A minibinder for the Haloarchaeobius MTH865 family protein

Target sequence: MDDDAVERELRAQLTAALESAEYPVADPFDLVPAIPGGPQTRFEVGEERYSAMELAVRLADYQSFPYESVDEVVDDVIAAMREEGLL

Starting binder: NSAEEYRKAMEKIIRLANELLERLRRRPDSYENRKLIKFAKMLIEKAESIAGNATRHDVETFLEFYEALKEMAESN

Here is the predicted structure of the unmutated complex.
């Protein structure tokens, strides 16, 4: 699976998980609990899997709360994951 | 009453999170440990800010955060 396909599939997973939040969201403690499977929800990234909690911890330095929409948060998560080498 | 129960439960979660934070601070410095420390501080700060008005959902949510953080810390 090429890198574009991995990111496209991850974006779809993140969007589905985070669209249930009530926007705007002010911090991770309003965002992560809105995920239907909670902090232990897993996201597939190529051959790797990360839980929502793992991402919240690893990406904490990259947050830009508040977020006005699901697209804003997903864009930032993707960018932060690239910066951390998880993509 | 239930509101008092939820406040007390949040205060217990805050105590447990502070104990975890202190354990993390005594561990050797590492990139991963610094990330755990930062998140623990964020969790404590948020829990303290809402404890006086905590709902049952807040207690359940923050217990889940604490347990997940503890598991990550113990896996390193």
């Amino acid at each position: 699976m090429d890198d574009d396909a991995v990111e496209r599939e991850l974006r779809a997973q993140l969007t589905a998980a985070l669209e249930s939040a009530e926007y705007p969201v002010a911090d991770p403690f309003d965002l992560v609990p809105a995920i239907p499977g909670g902090p232990q929800t897993r996201f597939e990234v190529g051959e790797e899997r990360y839980s929502a909690m793992e991402l919240a911890v690893r990406l904490a330095d990259y947050q830009s709360f508040p977020y006005e929409s699901v697209d804003e948060v997903v864009d930032d998560v993707i960018a932060a994951m690239r910066e951390e080498g998880l993509l | 009453n239930s509101a008092e129960e939820y406040r007390k439960a949040m205060e217990k979660i805050i105590r447990l999170a502070n104990e975890l934070l202190e354990r993390l601070r005594r561990r050797p410095d590492s990139y991963e440990n610094r990330k755990l420390i930062k998140f623990a501080k964020m969790l404590i700060e948020k829990a303290e800010s809402i404890a006086g008005n905590a709902t049952r959902h807040d207690v359940e949510t923050f217990l889940e955060f604490y347990e997940a953080l503890k598991e990550m810390a113990e896996s390193n």

Every structure and binding effect described here comes from computation, not experiment.

1. Q: Should I prioritize Leu43 to Thr with Met72 to Leu when choosing which binders to make? A: Yes, predicted binding rises. On binder helix 2, Thr43 keeps leucine's contact with target Phe29. On helix 3, Leu72 rests against target Met53, Glu54 and Val57, as methionine did. Binder Lys35 also reaches target Val57, and binder Glu71 gains a hydrogen bond to target Gln40. Less flexible leucine may suit its partly hydrophobic site, but neither swap can be credited alone. This variant becomes the template, the best design so far, on which further swaps are made.

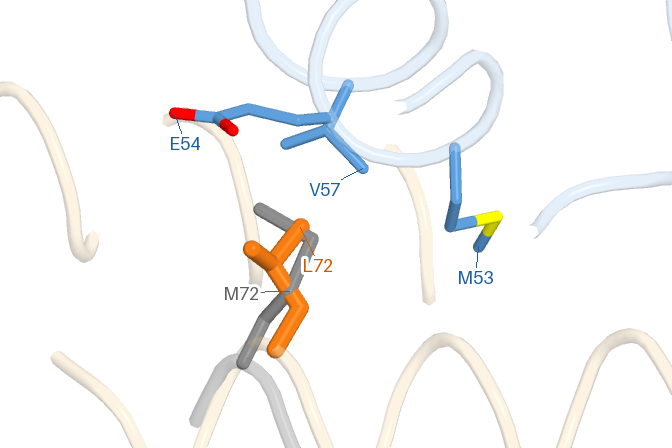
Binder Met72 to Leu beside target Met53, Glu54 and Val57, with the old side chain gray, the new one orange and target residues blue. Throughout, dashed lines are the polar contacts of just the one model drawn; only those that persist from model to model count as bonds in the text.

2. Q: Suppose someone swapped Lys38 to Glu and Phe65 to His. Would that be an upgrade? A: No, a predicted downgrade. Binder Lys38 formed a salt bridge with target Asp61, whereas Glu38 finds no lasting partner and may be repelled by that acid. The more polar His65 retains target Phe29 and Met53 but loses Val32 and Pro33. Either swap could be responsible, and the template stands.

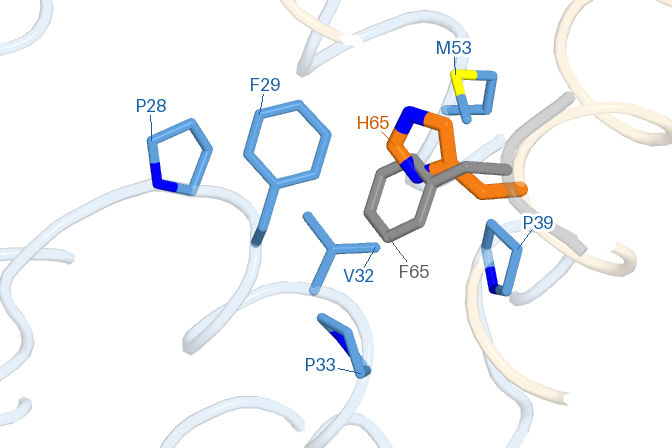
Binder Phe65 to His near target Phe29, Val32, Pro33 and Met53.

3. Q: Up, down or flat: how does Lys38 to Asn with Thr61 to Val affect binding? A: Up, by prediction. Binder Asn38 gives up the salt bridge and only grazes target Asp61, so that charge pair appears dispensable. Binder Val61 sits against target Pro33, as threonine did. Trading a hydroxyl for a methyl plausibly suits the nonpolar proline ring, though that swap is not isolated. Both swaps enter the template.

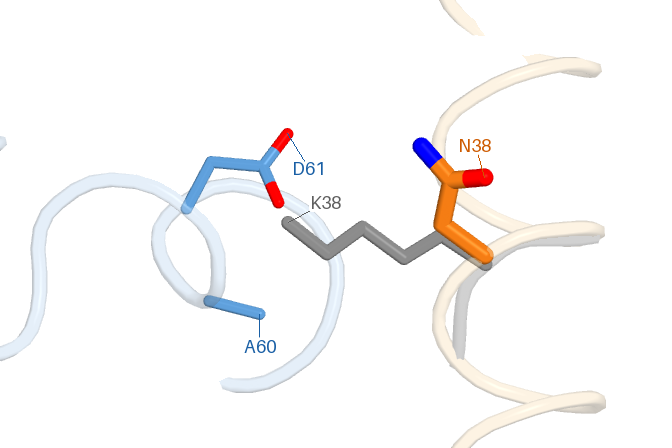
Binder Lys38 to Asn beside target Ala60 and Asp61.

4. Q: Does the variant with Asn38 to Gln and Phe62 to Glu hold the target more tightly? A: Seemingly not; its modelled grip loosens. The longer binder Gln38 hydrogen-bonds to target Asp61, but Glu62 sets a charge against target Phe29, probably a poor substitute for an aromatic ring. Binder Lys35 also loses its hold on target Arg58, and binder Met42 leaves target Pro28. Neither swap is kept.

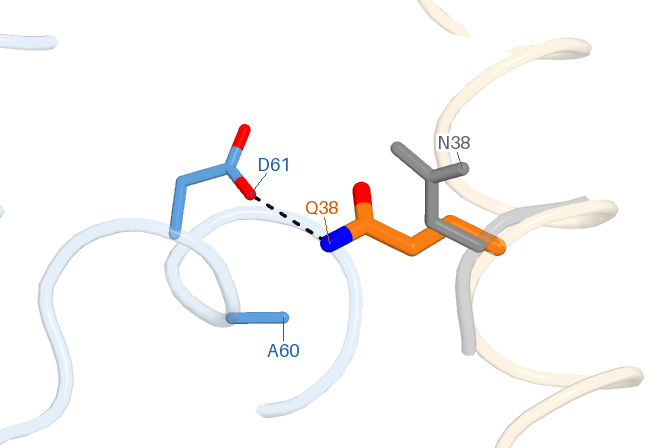
Binder Asn38 to Gln beside target Ala60 and Asp61.

5. Q: If the variant with Phe62 to Arg and Leu72 to Asn were made, would it lose grip? A: Yes, its predicted grip loosens greatly. Binder Arg62 still meets target Phe29, again placing a charge by that ring. The small, polar Asn72 keeps target Glu54 but loses Val57. Both swaps remove hydrophobic side chains from helix 3, a likely cause of the drop. The template stays.

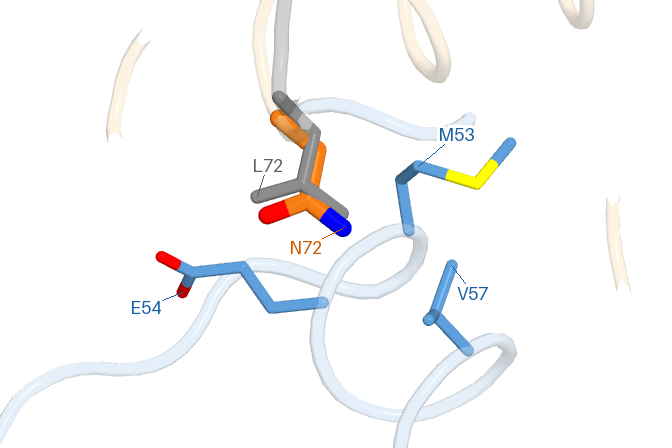
Binder Leu72 to Asn near target Met53, Glu54 and Val57.

6. Q: If you tried Lys35 to Ala with Thr43 to Ala, what would you anticipate for binding? A: A predicted decline. Binder Lys35 lay along target Arg58, hydrogen-bonded to its backbone and formed salt bridges with target Asp61 and Glu84. Alanine can do none of this and merely brushes target Val57. Since binder Ala43 still contacts target Phe29, the missing lysine is the likelier cause. Both swaps are dropped.

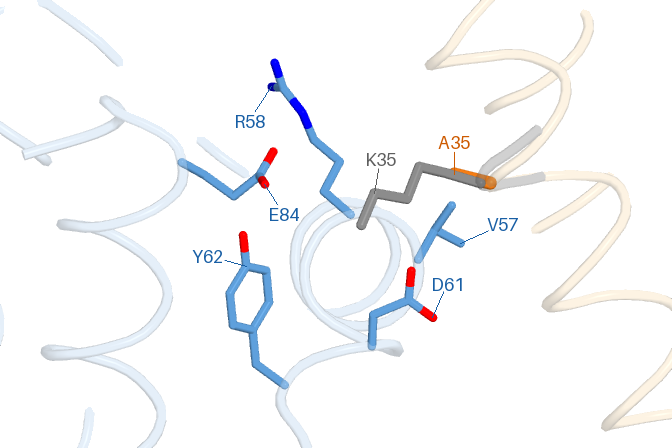
Binder Lys35 to Ala near target Val57, Arg58, Asp61 and Glu84.

7. Q: Does Glu64 to Arg with Phe65 to Asp deserve priority? A: No, predicted binding falls sharply, and the binder cannot be placed reliably on the target. In the template, binder Glu64 touches target Pro39, while Phe65 covers target Phe29, Val32, Pro33 and Met53. Burying aspartate's charge in that hydrophobic patch would probably be costly, although there are no trustworthy new contacts to check. The template is unchanged.

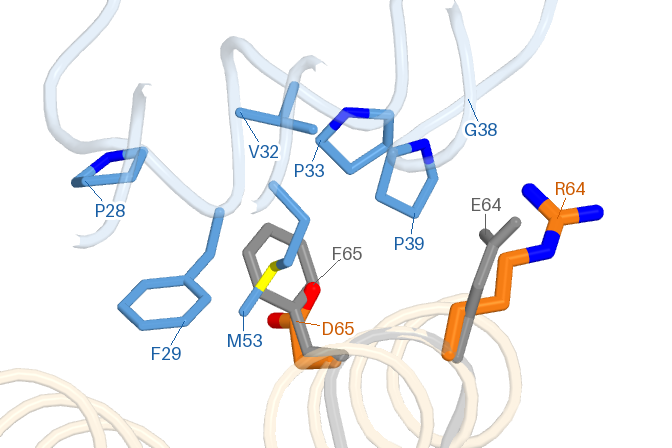
Binder Phe65 to Asp and Glu64 to Arg, laid onto the template's pose near target Phe29, Val32, Pro33, Pro39 and Met53.

8. Q: Suppose someone swapped Tyr31 to Arg and Ala68 to Tyr. Would binding be upgraded? A: No, a large downgrade is predicted. Binder Arg31 replaces tyrosine's hydrogen bond and packing against target Glu84 with a salt bridge. Binder Ala68 nestled against target Pro39 and Met53, but Tyr68 keeps only Met53. Binder Leu36, Leu69 and Glu71 lose their target contacts too, suggesting that the bulky ring may pry the surfaces apart. Neither swap carries forward.

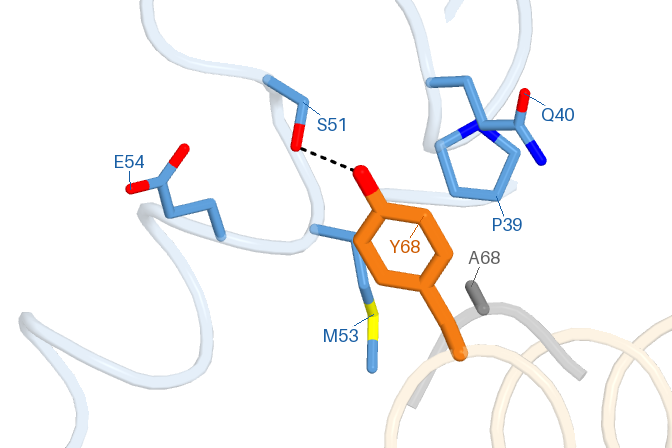
Binder Ala68 to Tyr near target Pro39, Gln40 and Met53.

9. Q: Up, down or flat: what does Phe39 to Arg with Ala68 to Tyr do to binding? A: Far down in the prediction, with no dependable bound arrangement. Binder Phe39, on helix 2, occupied a hydrophobic surface made of target Pro28, Phe29, Met53, Ala56 and Val57, which offers arginine no countercharge. Tyr68 may again cause crowding, so the blame cannot be divided. The template remains.

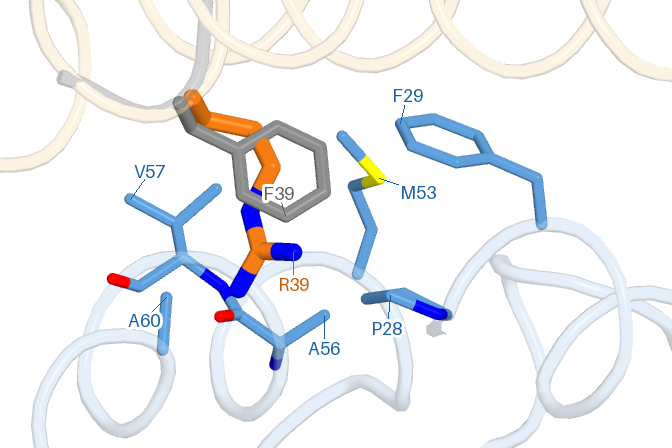
Binder Phe39 to Arg, laid onto the template's pose near target Pro28, Phe29, Met53, Ala56 and Val57.

10. Q: Does the variant with Asn38 to Gly and Leu72 to Arg hold on more tightly? A: Seemingly not; its computed grip is much looser. Binder Arg72 gains a salt bridge to target Glu54, but loses Val57 and comes near the like charge of target Arg58. Binder Gly38 gives up only a faint contact with target Asp61, though glycine may also destabilize helix 2. Both swaps are discarded.

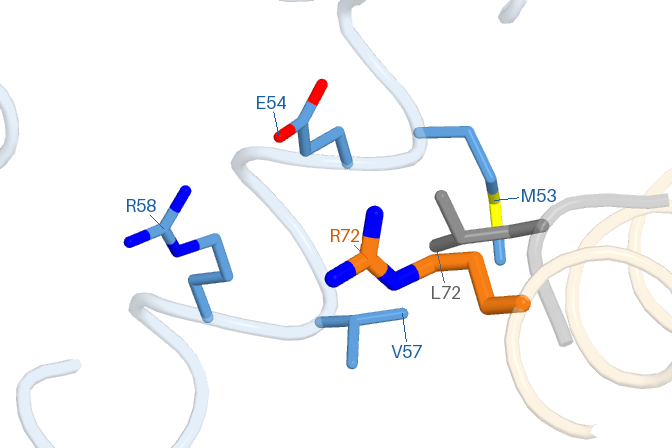
Binder Leu72 to Arg near target Glu54, Val57 and Arg58.

11. Q: If the variant with Phe39 to Met and Glu64 to Lys were made, would it lose grip? A: No, its predicted grip stays about the same. Binder Met39 keeps target Ala56 and Val57 while losing Pro28, Phe29 and Met53, and Lys64 only skims target Pro39. Gains elsewhere may compensate: binder Lys35 reaches target Val57, binder Leu72 reaches target Met53, and binder Asn38 hydrogen-bonds to target Asp61. The template is retained.

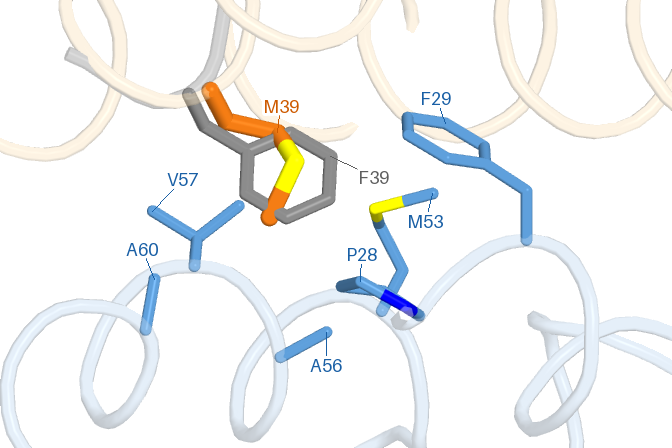
Binder Phe39 to Met near target Phe29, Met53, Ala56 and Val57.

12. Q: If you tried Ala68 to Arg with Leu72 to Asn, what would you anticipate? A: A decline in predicted binding. Binder Arg68 keeps target Met53 but trades Pro39 for Gln40, and binder Glu71 loses its hydrogen bond to that glutamine. Binder Asn72 again loses target Val57 and only brushes Met53 and Glu54. Added bulk at 68 and lost hydrophobic contact at 72 could both contribute. Neither swap is adopted.

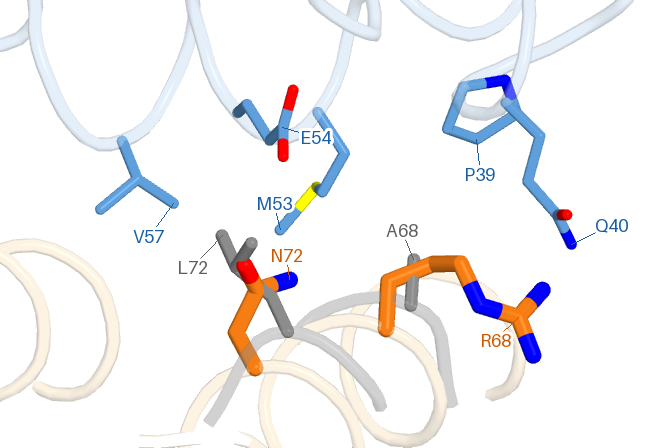
Binder Ala68 to Arg and Leu72 to Asn near target Pro39, Gln40, Met53, Glu54 and Val57.

13. Q: Should I prioritize Phe39 to Leu with Val61 to Leu? A: No, predicted binding falls steeply. Binder Leu39 keeps only target Val57 from phenylalanine's broad footprint, while Leu61 still meets target Pro33. Binder Lys35 loses its salt bridge to target Asp61, and binder Met42 and Leu69 lose target Phe29 and Met53, respectively. Given that methionine was tolerated at 39, branched leucine may fit poorly there, or the larger Leu61 may shift the binder. The template holds.

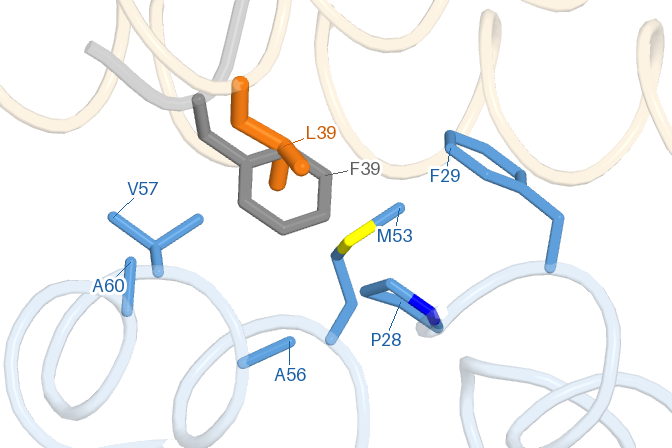
Binder Phe39 to Leu near target Phe29, Met53, Ala56 and Val57.

14. Q: Suppose someone swapped Thr43 to Met and Phe62 to Met. Would that be an upgrade? A: No, the prediction is more of a wash. Both binder methionines contact target Phe29, like the residues they replace, and binder Leu72 picks up target Met53. Set beside the Glu62 and Arg62 variants, this suggests that position 62 needs to be nonpolar but not necessarily aromatic. The template stays as it is.

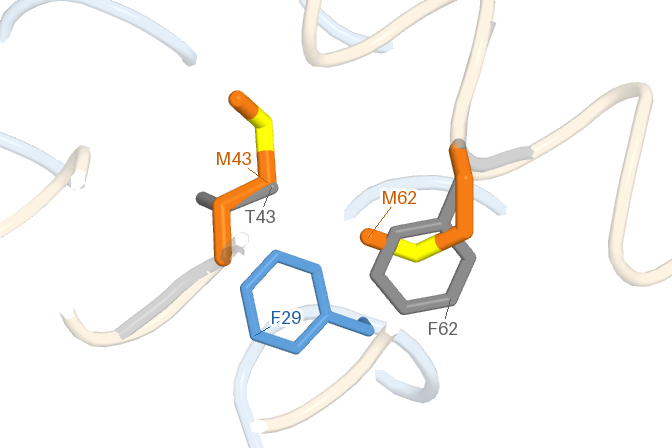
Binder Thr43 to Met and Phe62 to Met beside target Phe29.

15. Q: Up, down or flat: how does Leu36 to Ile with Glu64 to Arg affect binding? A: Predicted to be about flat. Binder Ile36 makes lighter contact with target Val57 than leucine did. Binder Arg64 stays against target Pro39 and adds a hydrogen bond to the backbone of target Gly37. Its tolerance here points to Asp65 as the likelier problem in variant 7. Neither swap joins the template.

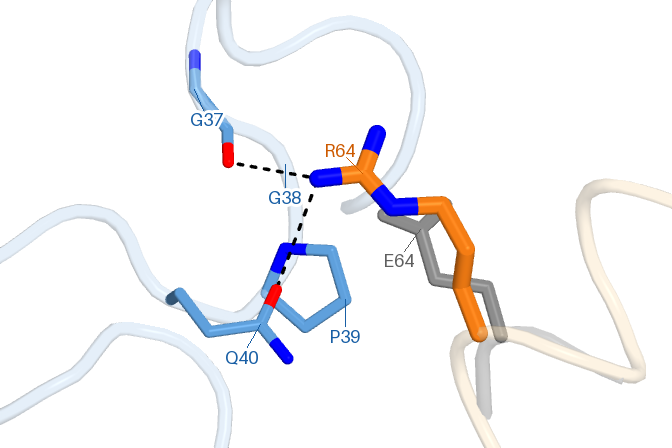
Binder Glu64 to Arg beside target Gly37, Gly38, Pro39 and Gln40.

16. Q: Does the variant with Glu32 to Phe and Phe65 to Thr hold the target more tightly? A: Seemingly yes; its modelled grip tightens. On binder helix 2, Glu32 had no stable partner, whereas Phe32 lies against target Val57 and Arg58. Binder Thr65 loses target Val32 and Pro33 and only grazes Phe29 and Met53, while binder Leu72 gains target Met53. The new aromatic contact may outweigh the loss, though neither swap is tested alone. A large ring at 65 is evidently not essential in this setting. Both swaps are kept.

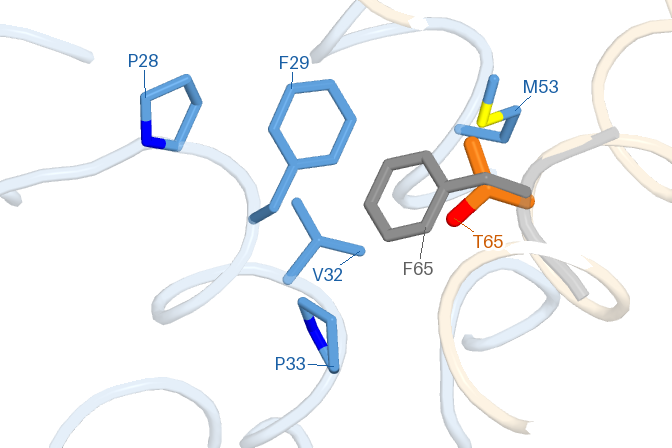
Binder Phe65 to Thr near target Phe29, Val32, Pro33 and Met53.

Variant 16 is the best design overall, predicted to bind far better than the start through a confidently modelled interface. It carries Glu32 to Phe, Lys38 to Asn, Leu43 to Thr, Thr61 to Val, Phe65 to Thr and Met72 to Leu.

Final binder: NSAEEYRKAMEKIIRLANELLERLRRRPDSYFNRKLINFAKMTIEKAESIAGNATRHDVEVFLETYEALKELAESN

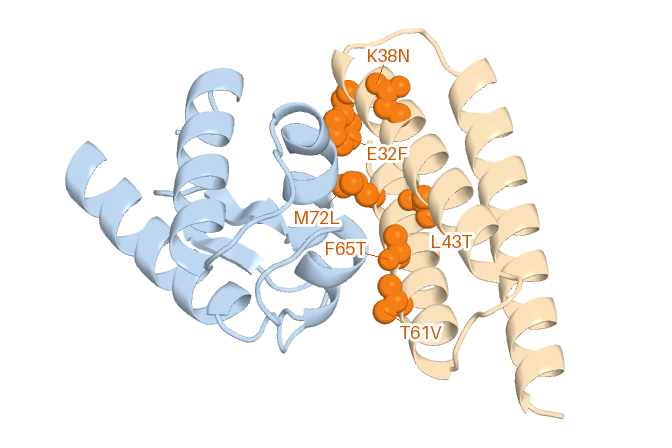
The whole final complex, with the target pale blue, the binder pale orange and side chains that differ from the start as orange spheres.

Although the swaps all come in pairs, leaving individual roles inferred, the predictions favor mainly nonpolar cover for the target's Phe29, Pro33, Met53 and Val57. On binder helix 2, that means Phe32, Leu36, Met42 and Phe39, for which methionine is a tolerated substitute. On helix 3, it means Val61, Phe or Met at 62, a small Ala68 and Leu72. Position 43 accepts Thr or Met.

Around this core, the predictions favor keeping binder Lys35 for target Arg58, Asp61 and Glu84. The best design also pairs binder Tyr31 with target Glu84, binder Lys46 with target Asp27, and binder Glu71 with target Gln40. Binder position 64 tolerates either charge, position 38 needs no salt bridge, and position 65 can shrink to threonine, at least alongside Phe32.

The predictions disfavor variants with a charge at binder position 39, 62 or 65, a bulky residue at 68, or a polar or charged residue at 72. Those with Ala35, Glu38, Gly38, His65, or Leu39 together with Leu61 also fare worse. An extra salt bridge or hydrogen bond does not appear to make up for disrupted hydrophobic packing.